# Shaping a nanobody against prefoldin subunit beta

The target is prefoldin subunit beta from a Candidatus Aenigmatarchaeota archaeon: MADESVEQEYLLLQQQLRNILIQKEALKLQIAEIDAALNELSRCEEENVYKLVGNVMIKKKKEEVEKELNEVKEDSQIRINSLESVEKDLIEKIKRIEEKLKSKVS

The starting nanobody, numbered sequentially along its chain, is: QVQLVESGGGLVQAGGSLRLSCAASGSISGGLDYGWYRQAPGKQRDFLAVILFSGLTSYADSVKGRFTISRDNAKNTAYLQMNSLKVEDTAVYYCAAFSVENVLTDYWGQGTQVTVSS

Predicted complex (target, then binder):
């Protein structure tokens, strides 16, 4: 009874950790794509560029697109910091549960 | 679309307390995680606390033990209880909500000013 409840909590925390890691990876990929775009924009001499929005190419000022990309990057990094905090707390909880489970086996 | 409205900010003496609220409204599909952040003038926006849809919470080291995040799912509202306030806690405080269904979808409030006087 108590062992089954601890094992269920363990599996739930493991699932939550996996979901956190997947979310972090998606945000890191978004940041990498933004960085590549900002790098290309820094080399661009045109005043206007094209932004893809829902399969439509929209002409926009380069400066405006750069500002938008930096805002999304900043927001993504802030969320990653939050997820890293949760990840650390989850890892600590999982470790404590693993110690409980090991002591019962022995 | 989800809209977030923060409330509860204001002027408080050092050592005092404030409770911030973040009410979410609009088309809320699936679950939301909530976070609280702050930004002092000339500084980057800092993470303070997060509460997942599951109820799990986590805090930045700078506010552990002083701040408590909570949520009321029936009201679609998150709270930040701030105790033992210091002058350095003076900032604009932002609520954010994050879609559990779509990790790249986030919503931000307009912010509420908290000023801690010595």
């Amino acid at each position: 009874m108590a062992d089954e409840s601890v094992e269920q909590e363990y599996l739930l925390l493991q699932q939550q950790l996996r979901n956190i890691l997947i979310q972090k990876e998606a945000l890191k990929l978004q940041i990498a794509e933004i960085d590549a775009a900002l790098n290309e924009l820094s080399r661009c001499e045109e005043e206007n560029v094209y932004k893809l929005v829902g399969n439509v190419m929209i002409k926009k000022k380069k400066e405006e697109v750069e500002k938008e990309l930096n805002e999304v990057k900043e927001d993504s990094q802030i969320r990653i910091n939050s997820l890293e905090s949760v990840e650390k707390d989850l890892i600590e909880k999982i470790k404590r549960i693993e110690e409980k489970l090991k002591s019962k086996v022995s | 679309q989800v809209q977030l409205v923060e409330s509860g900010g204001g002027l408080v003496q050092a050592g005092g307390s404030l409770r911030l609220s973040c009410a979410a409204s609009g088309s809320i599909s699936g679950g939301l995680d909530y976070g609280w952040y702050r930004q002092a003038p000339g500084k980057q926006r800092d993470f303070l606390a997060v509460i997942l849809f599951s109820g799990l919470t986590s805090y930045a080291d700078s506010v552990k033990g002083r701040f408590t995040i909570s949520r009321d799912n029936a009201k679609n509202t998150a709270y930040l209880q701030m105790n033992s306030l210091k002058v350095e806690d003076t900032a604009v405080y932002y609520c954010a909500a994050f879609s559990v269904e779509n990790v790249l979808t986030d919503y931000w409030g307009q912010g509420t000013q908290v000023t801690v006087s010595s």

Every structure and every effect on binding described here is a computed prediction, not a measurement.

## CDR2 and CDR3 along the target's helices

Is binding to the target diminished in the S54L/V103S variant? Prediction: yes, diminished, so the starting design remains the baseline.

In the binder's CDR2, S54 hydrogen-bonds to the target's Q16, which leucine can only lean against. In CDR3, serine keeps the contact V103 has with the target's Q23, but the backbone hydrogen bond to the target's R79 disappears. Either loss could be responsible, since the mutations arrive together.

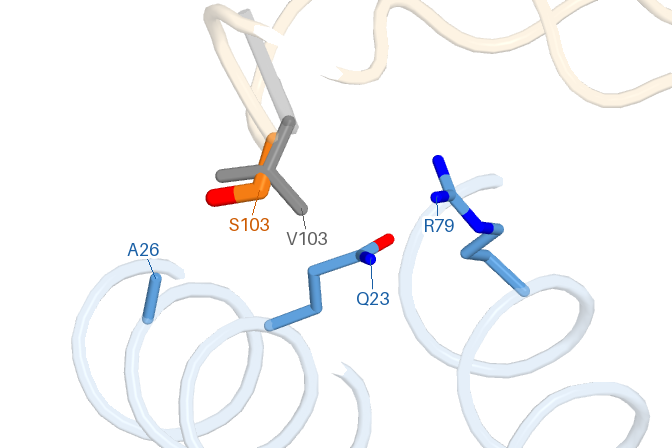
V103S near the target's Q23, A26 and R79, with the old side chain in gray, the new one in orange and target residues in blue. Throughout, dashed lines are the polar contacts of just the one model drawn; the discussion ignores those that don't recur across predictions.

Is the S99D variant an improvement over the baseline for binding the target? Prediction: no, it's on par, and it is not kept.

A negative charge near the target's R79 sounds attractive, but this CDR3 position only grazes the arginine, as serine or as aspartate, and no salt bridge forms. Elsewhere, the binder's L52 picks up a contact with the target's I20, to no evident benefit.

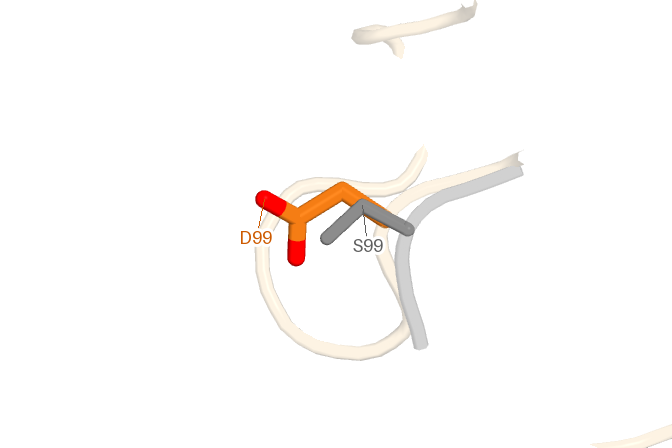
S99D, with no target residue close enough to be drawn.

Which better describes the L56H/L104W variant: a stronger binder than the baseline, or a weaker one? Prediction: a far weaker one, and both leucines stay.

In the baseline, L56 of CDR2 rests against the target's Q16 and L90, while L104 of CDR3 covers its A26, L27 and Q30. The variant cannot be placed on the target with confidence. Histidine may be too polar for its site, or tryptophan too bulky, but the pair does not tell us which.

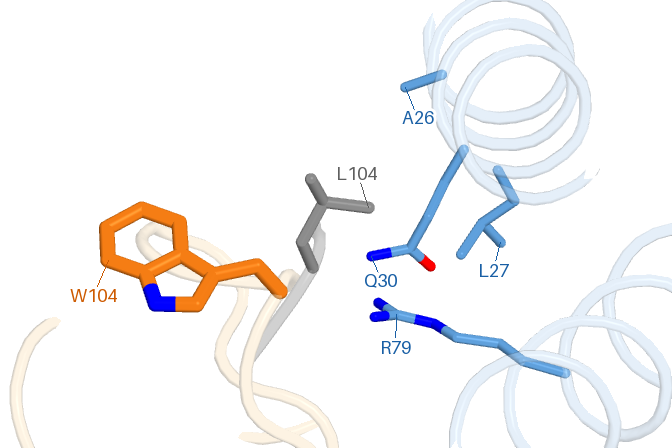
L104W laid onto the earlier design's pose, with the target's A26, L27, Q30 and R79.

Suppose someone swapped in S58N. Would that be an upgrade for binding? Prediction: no, a large downgrade, so serine stays.

S58 in CDR2 hydrogen-bonds to the backbone and side chain of the target's S85 and to its D89, while nestling against S85 and V86. Asparagine can make hydrogen bonds too, yet no reliable complex emerges. The likely lesson is that this spot has room only for a small side chain.

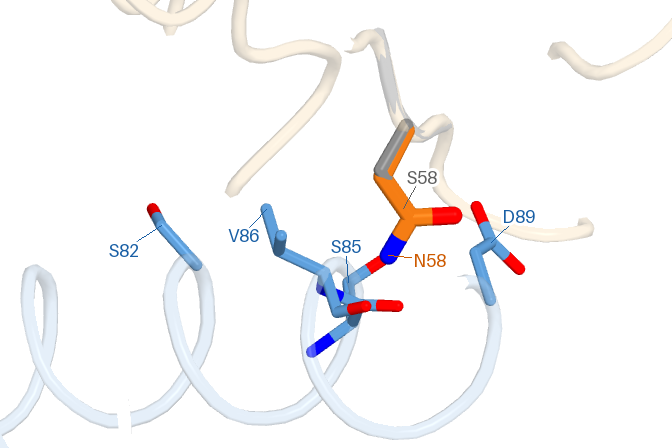
S58N laid onto the earlier design's pose, with the target's S82, S85, V86 and D89.

In terms of binding, is the V103P variant an improvement or a regression relative to the baseline? Prediction: a severe regression, and the baseline is unchanged.

V103 touches the target's Q23 and uses its backbone to hydrogen-bond with R79. With proline, the binding mode becomes uncertain. Proline restricts the backbone and has no amide hydrogen, so it may deny CDR3 the shape it needs against the helices.

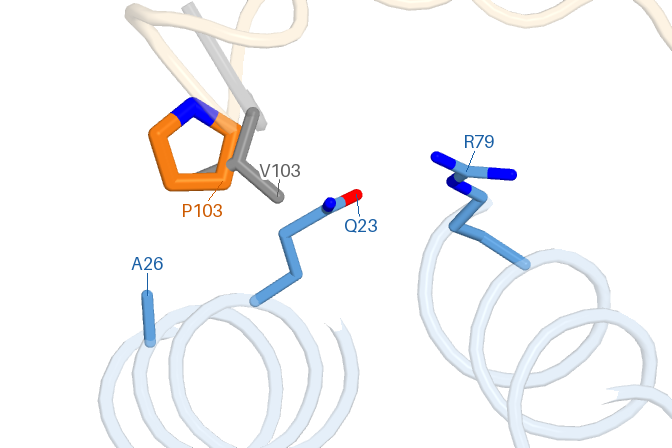
V103P with the target's Q23, A26 and R79.

## The loops facing Q16, I20, L27 and S85

Where does the S54N/L104F variant land relative to the baseline? Prediction: above it, and it becomes the new baseline.

N54 only brushes the target's Q16, where serine made a hydrogen bond. F104 covers the same A26, L27 and Q30 as leucine did, and the neighboring V103 now reaches the target's L27 as well. A broader nonpolar surface on this patch is a plausible explanation, though neither mutation is tested alone.

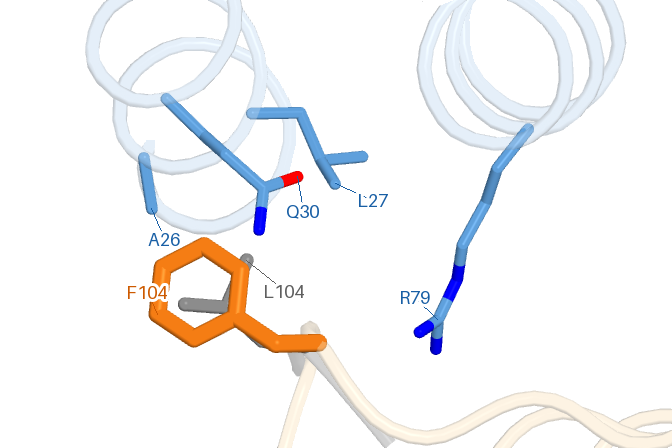
L104F with the target's A26, L27, Q30 and R79.

Is binding diminished in the L52N variant? Prediction: yes, greatly diminished, and the mutation is dropped.

L52 in CDR2 makes only slight contact with the target's I20 and V86, so it might look dispensable. Yet with asparagine there is no trustworthy placement of the binder. Both target residues are hydrophobic, and an amide facing them would probably give up water without finding a hydrogen-bond partner.

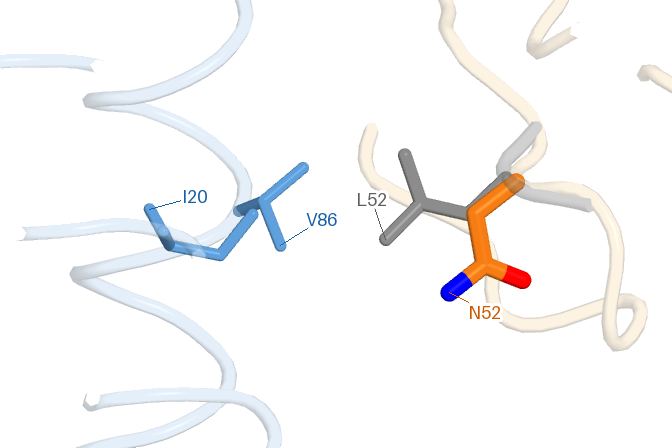
L52N laid onto the earlier design's pose, with the target's I20 and V86.

Is the N102F variant an improvement over the baseline? Prediction: no, it's a step backward for binding, so asparagine stays.

Both side chains merely skim the target's R79 from CDR3, so the ring finds no new surface to cover. Meanwhile the binder's V103 loses its contact with the target's L27, which suggests that the mutation shifts the loop unfavorably.

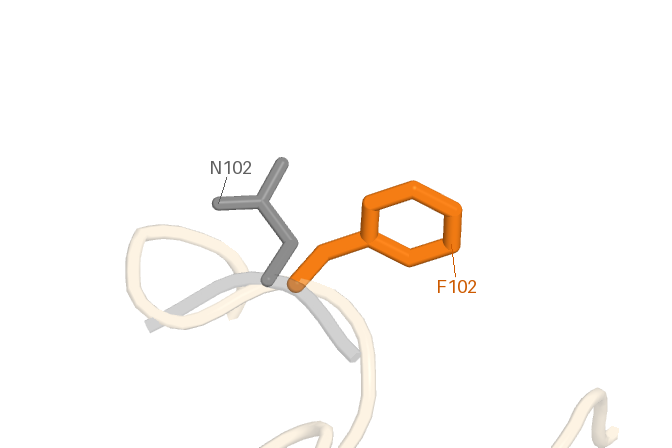
N102F, with no target residue near enough to be drawn.

Is the S58L/V103E variant better described as a stronger binder than the baseline, or a weaker one? Prediction: a much weaker one, and neither mutation is kept.

Leucine removes the hydroxyl that S58 offers the target's S85 and D89, and adds bulk. Glutamate puts a charge where V103 meets the target's Q23 and hydrophobic L27. No dependable complex is predicted, and either change could be the cause, although the result fits the tight space suggested by S58N.

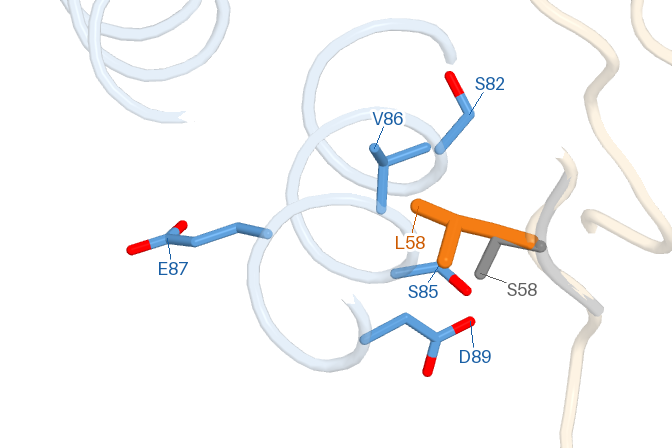
S58L laid onto the earlier design's pose, with the target's S82, S85, V86, E87 and D89.

## Around R79 and the nonpolar patches

Suppose someone swapped in F98H. Would that be an upgrade for binding? Prediction: yes, an upgrade, and it joins the baseline.

Like phenylalanine, histidine lies against the target's R79 from CDR3, offering a flat ring that is now also polar. The contacts that change are elsewhere. The backbone of the binder's Y59 gains a hydrogen bond to S85, its framework D61 forms a salt bridge with K88, and its D106 no longer sits close to the like-charged D75. The benefit may come from a small resettling of the whole binder.

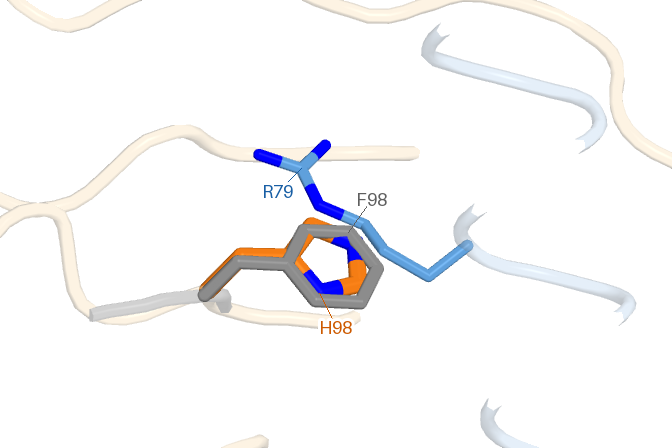
F98H with the target's R79.

For binding, is the F104V variant an improvement or a regression? Prediction: a regression, so phenylalanine stays.

F104 spans the target's A26, L27 and Q30, whereas valine reaches only Q30. The binder's framework W108 gains a contact with the target's D75, which evidently does not compensate. Valine is hydrophobic, but it appears too short to cover this patch.

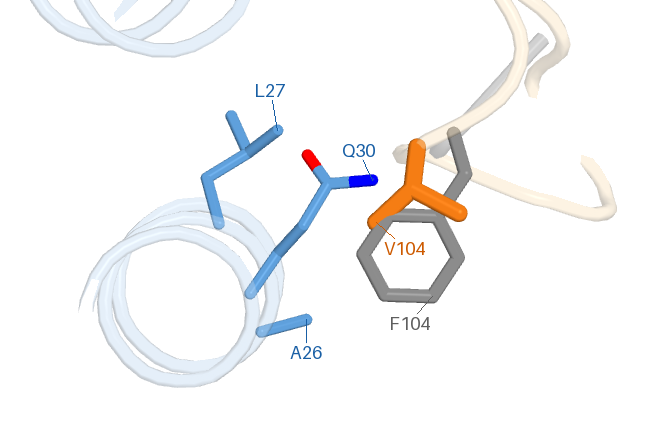
F104V with the target's A26, L27 and Q30.

Where does the L52F variant land relative to the baseline? Prediction: above it, so F52 is carried forward.

Where leucine hardly met the target's I20 and V86, phenylalanine sits firmly against both and against Q16. In the binder's framework, Y37 gains packing and a hydrogen bond with S82, and F47 reaches V86. There are costs: the binder's D33 loses a salt bridge with R79, and S58 loses its hydrogen bonds to S85. Filling a hydrophobic gap seems to outweigh them, which agrees with the result for L52N.

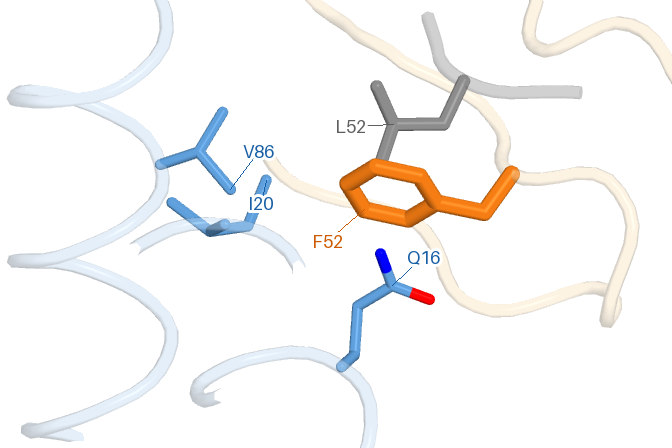
L52F with the target's Q16, I20 and V86.

Is binding diminished in the H98D variant? Prediction: yes, diminished, and histidine remains.

In the current baseline, H98 both lies against the target's R79 and hydrogen-bonds to it. Aspartate trades this for a salt bridge. Farther away, the binder's K64 loses its salt bridge with E92 and Y59 its backbone hydrogen bond to D89, although a like-charge encounter between the binder's D61 and E92 also goes. R79 may be better served by a polar ring than by an opposite charge alone.

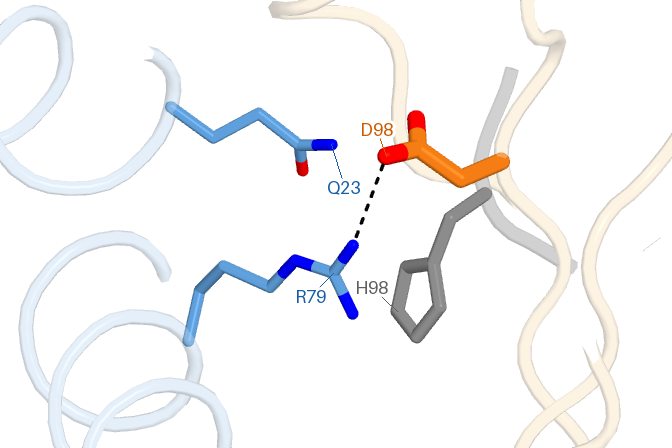
H98D with the target's Q23 and R79.

## The end of CDR2 and the tip of CDR3

Is the Y59N variant an improvement over the baseline for binding? Prediction: no, it's on par, and tyrosine is retained.

Y59 in CDR2 meets the target through a backbone hydrogen bond to D89. N59 lacks that bond and only grazes S85 and D89. Neither the ring nor this particular bond seems essential, so the bond's loss is unlikely to explain H98D by itself.

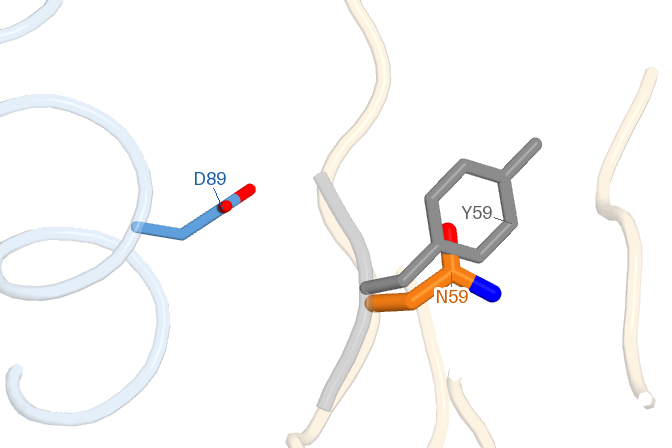
Y59N with the target's D89.

Which better describes the F104Q variant: a stronger binder than the baseline, or a weaker one? Prediction: a weaker one, and it is set aside.

Glutamine, like valine, keeps the contact with the target's Q30 and gives up A26 and L27. The Y59 bond to D89 and the like-charge encounter between D61 and E92 also disappear. Two quite different replacements uncover the same nonpolar residues and both fare worse, which suggests that covering them is what F104 contributes.

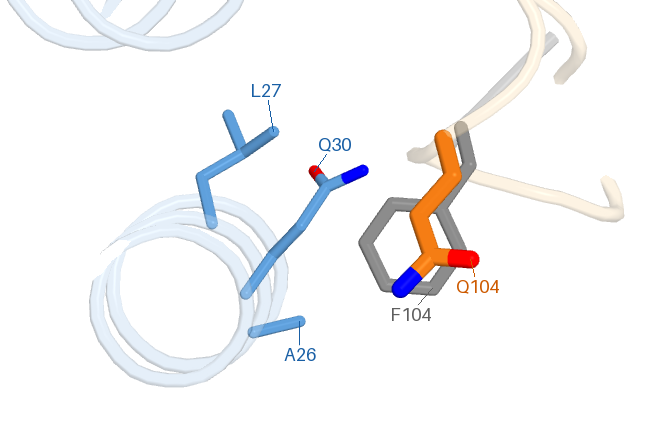
F104Q with the target's A26, L27 and Q30.

Suppose someone swapped in T57N. Would that be an upgrade for binding? Prediction: no, more of a wash, so threonine stays.

Both residues hydrogen-bond to the target's K93 through the CDR2 backbone. Because the side chain takes no part in that bond, it makes sense that a modest polar exchange changes little.

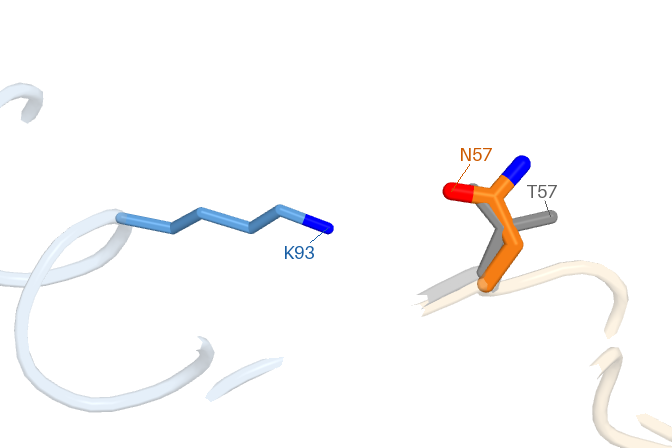
T57N with the target's K93.

## The interface as a whole

The best design carries L52F/S54N/F98H/L104F and is predicted to bind far better than the starting nanobody, with a confidently modelled interface. Its sequence is: QVQLVESGGGLVQAGGSLRLSCAASGSISGGLDYGWYRQAPGKQRDFLAVIFFNGLTSYADSVKGRFTISRDNAKNTAYLQMNSLKVEDTAVYYCAAHSVENVFTDYWGQGTQVTVSS

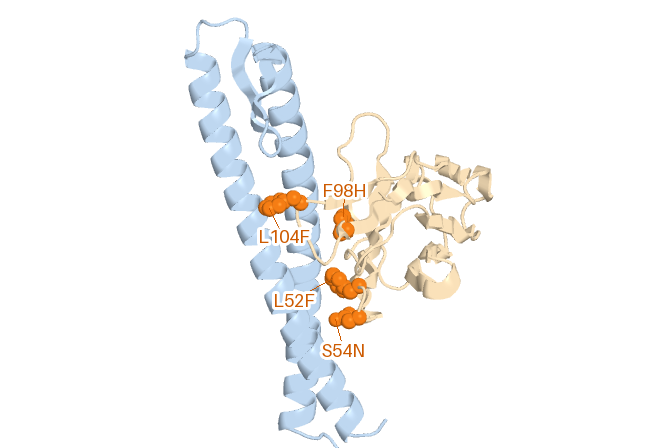
The final complex, with the target in pale blue, the binder in pale orange and the side chains that differ from the start as orange spheres.

The predictions favor a binder that covers two nonpolar patches on the target's helices. One, formed by I20 and V86, suits an aromatic ring at binder position 52. The other, around A26 and L27, suits a large hydrophobic residue such as F104, with V103 alongside. The target's R79 is best met, among the residues tried, by the polar ring of H98, and the space beside V86 and D89 by the small hydroxyl side chain of S58.

Other contacts support these in the final model, though their contributions are not isolated. The binder's N54 now hydrogen-bonds to Q16, and L56 rests on L12, L13 and Q16. From the framework, Y37 and F47 cover the stretch from I78 to V86, while D61 pairs with K88 and K64 with D89 and E92. Positions 57, 59 and 99 tolerate the polar replacements tried.

The predictions argue against a polar amide at 52, a larger side chain at 58, a bulky ring at 102, proline at 103, and a short or polar residue at 104. They also give no reward for placing aspartate near R79: on this target, they favor a close fit over an added charge.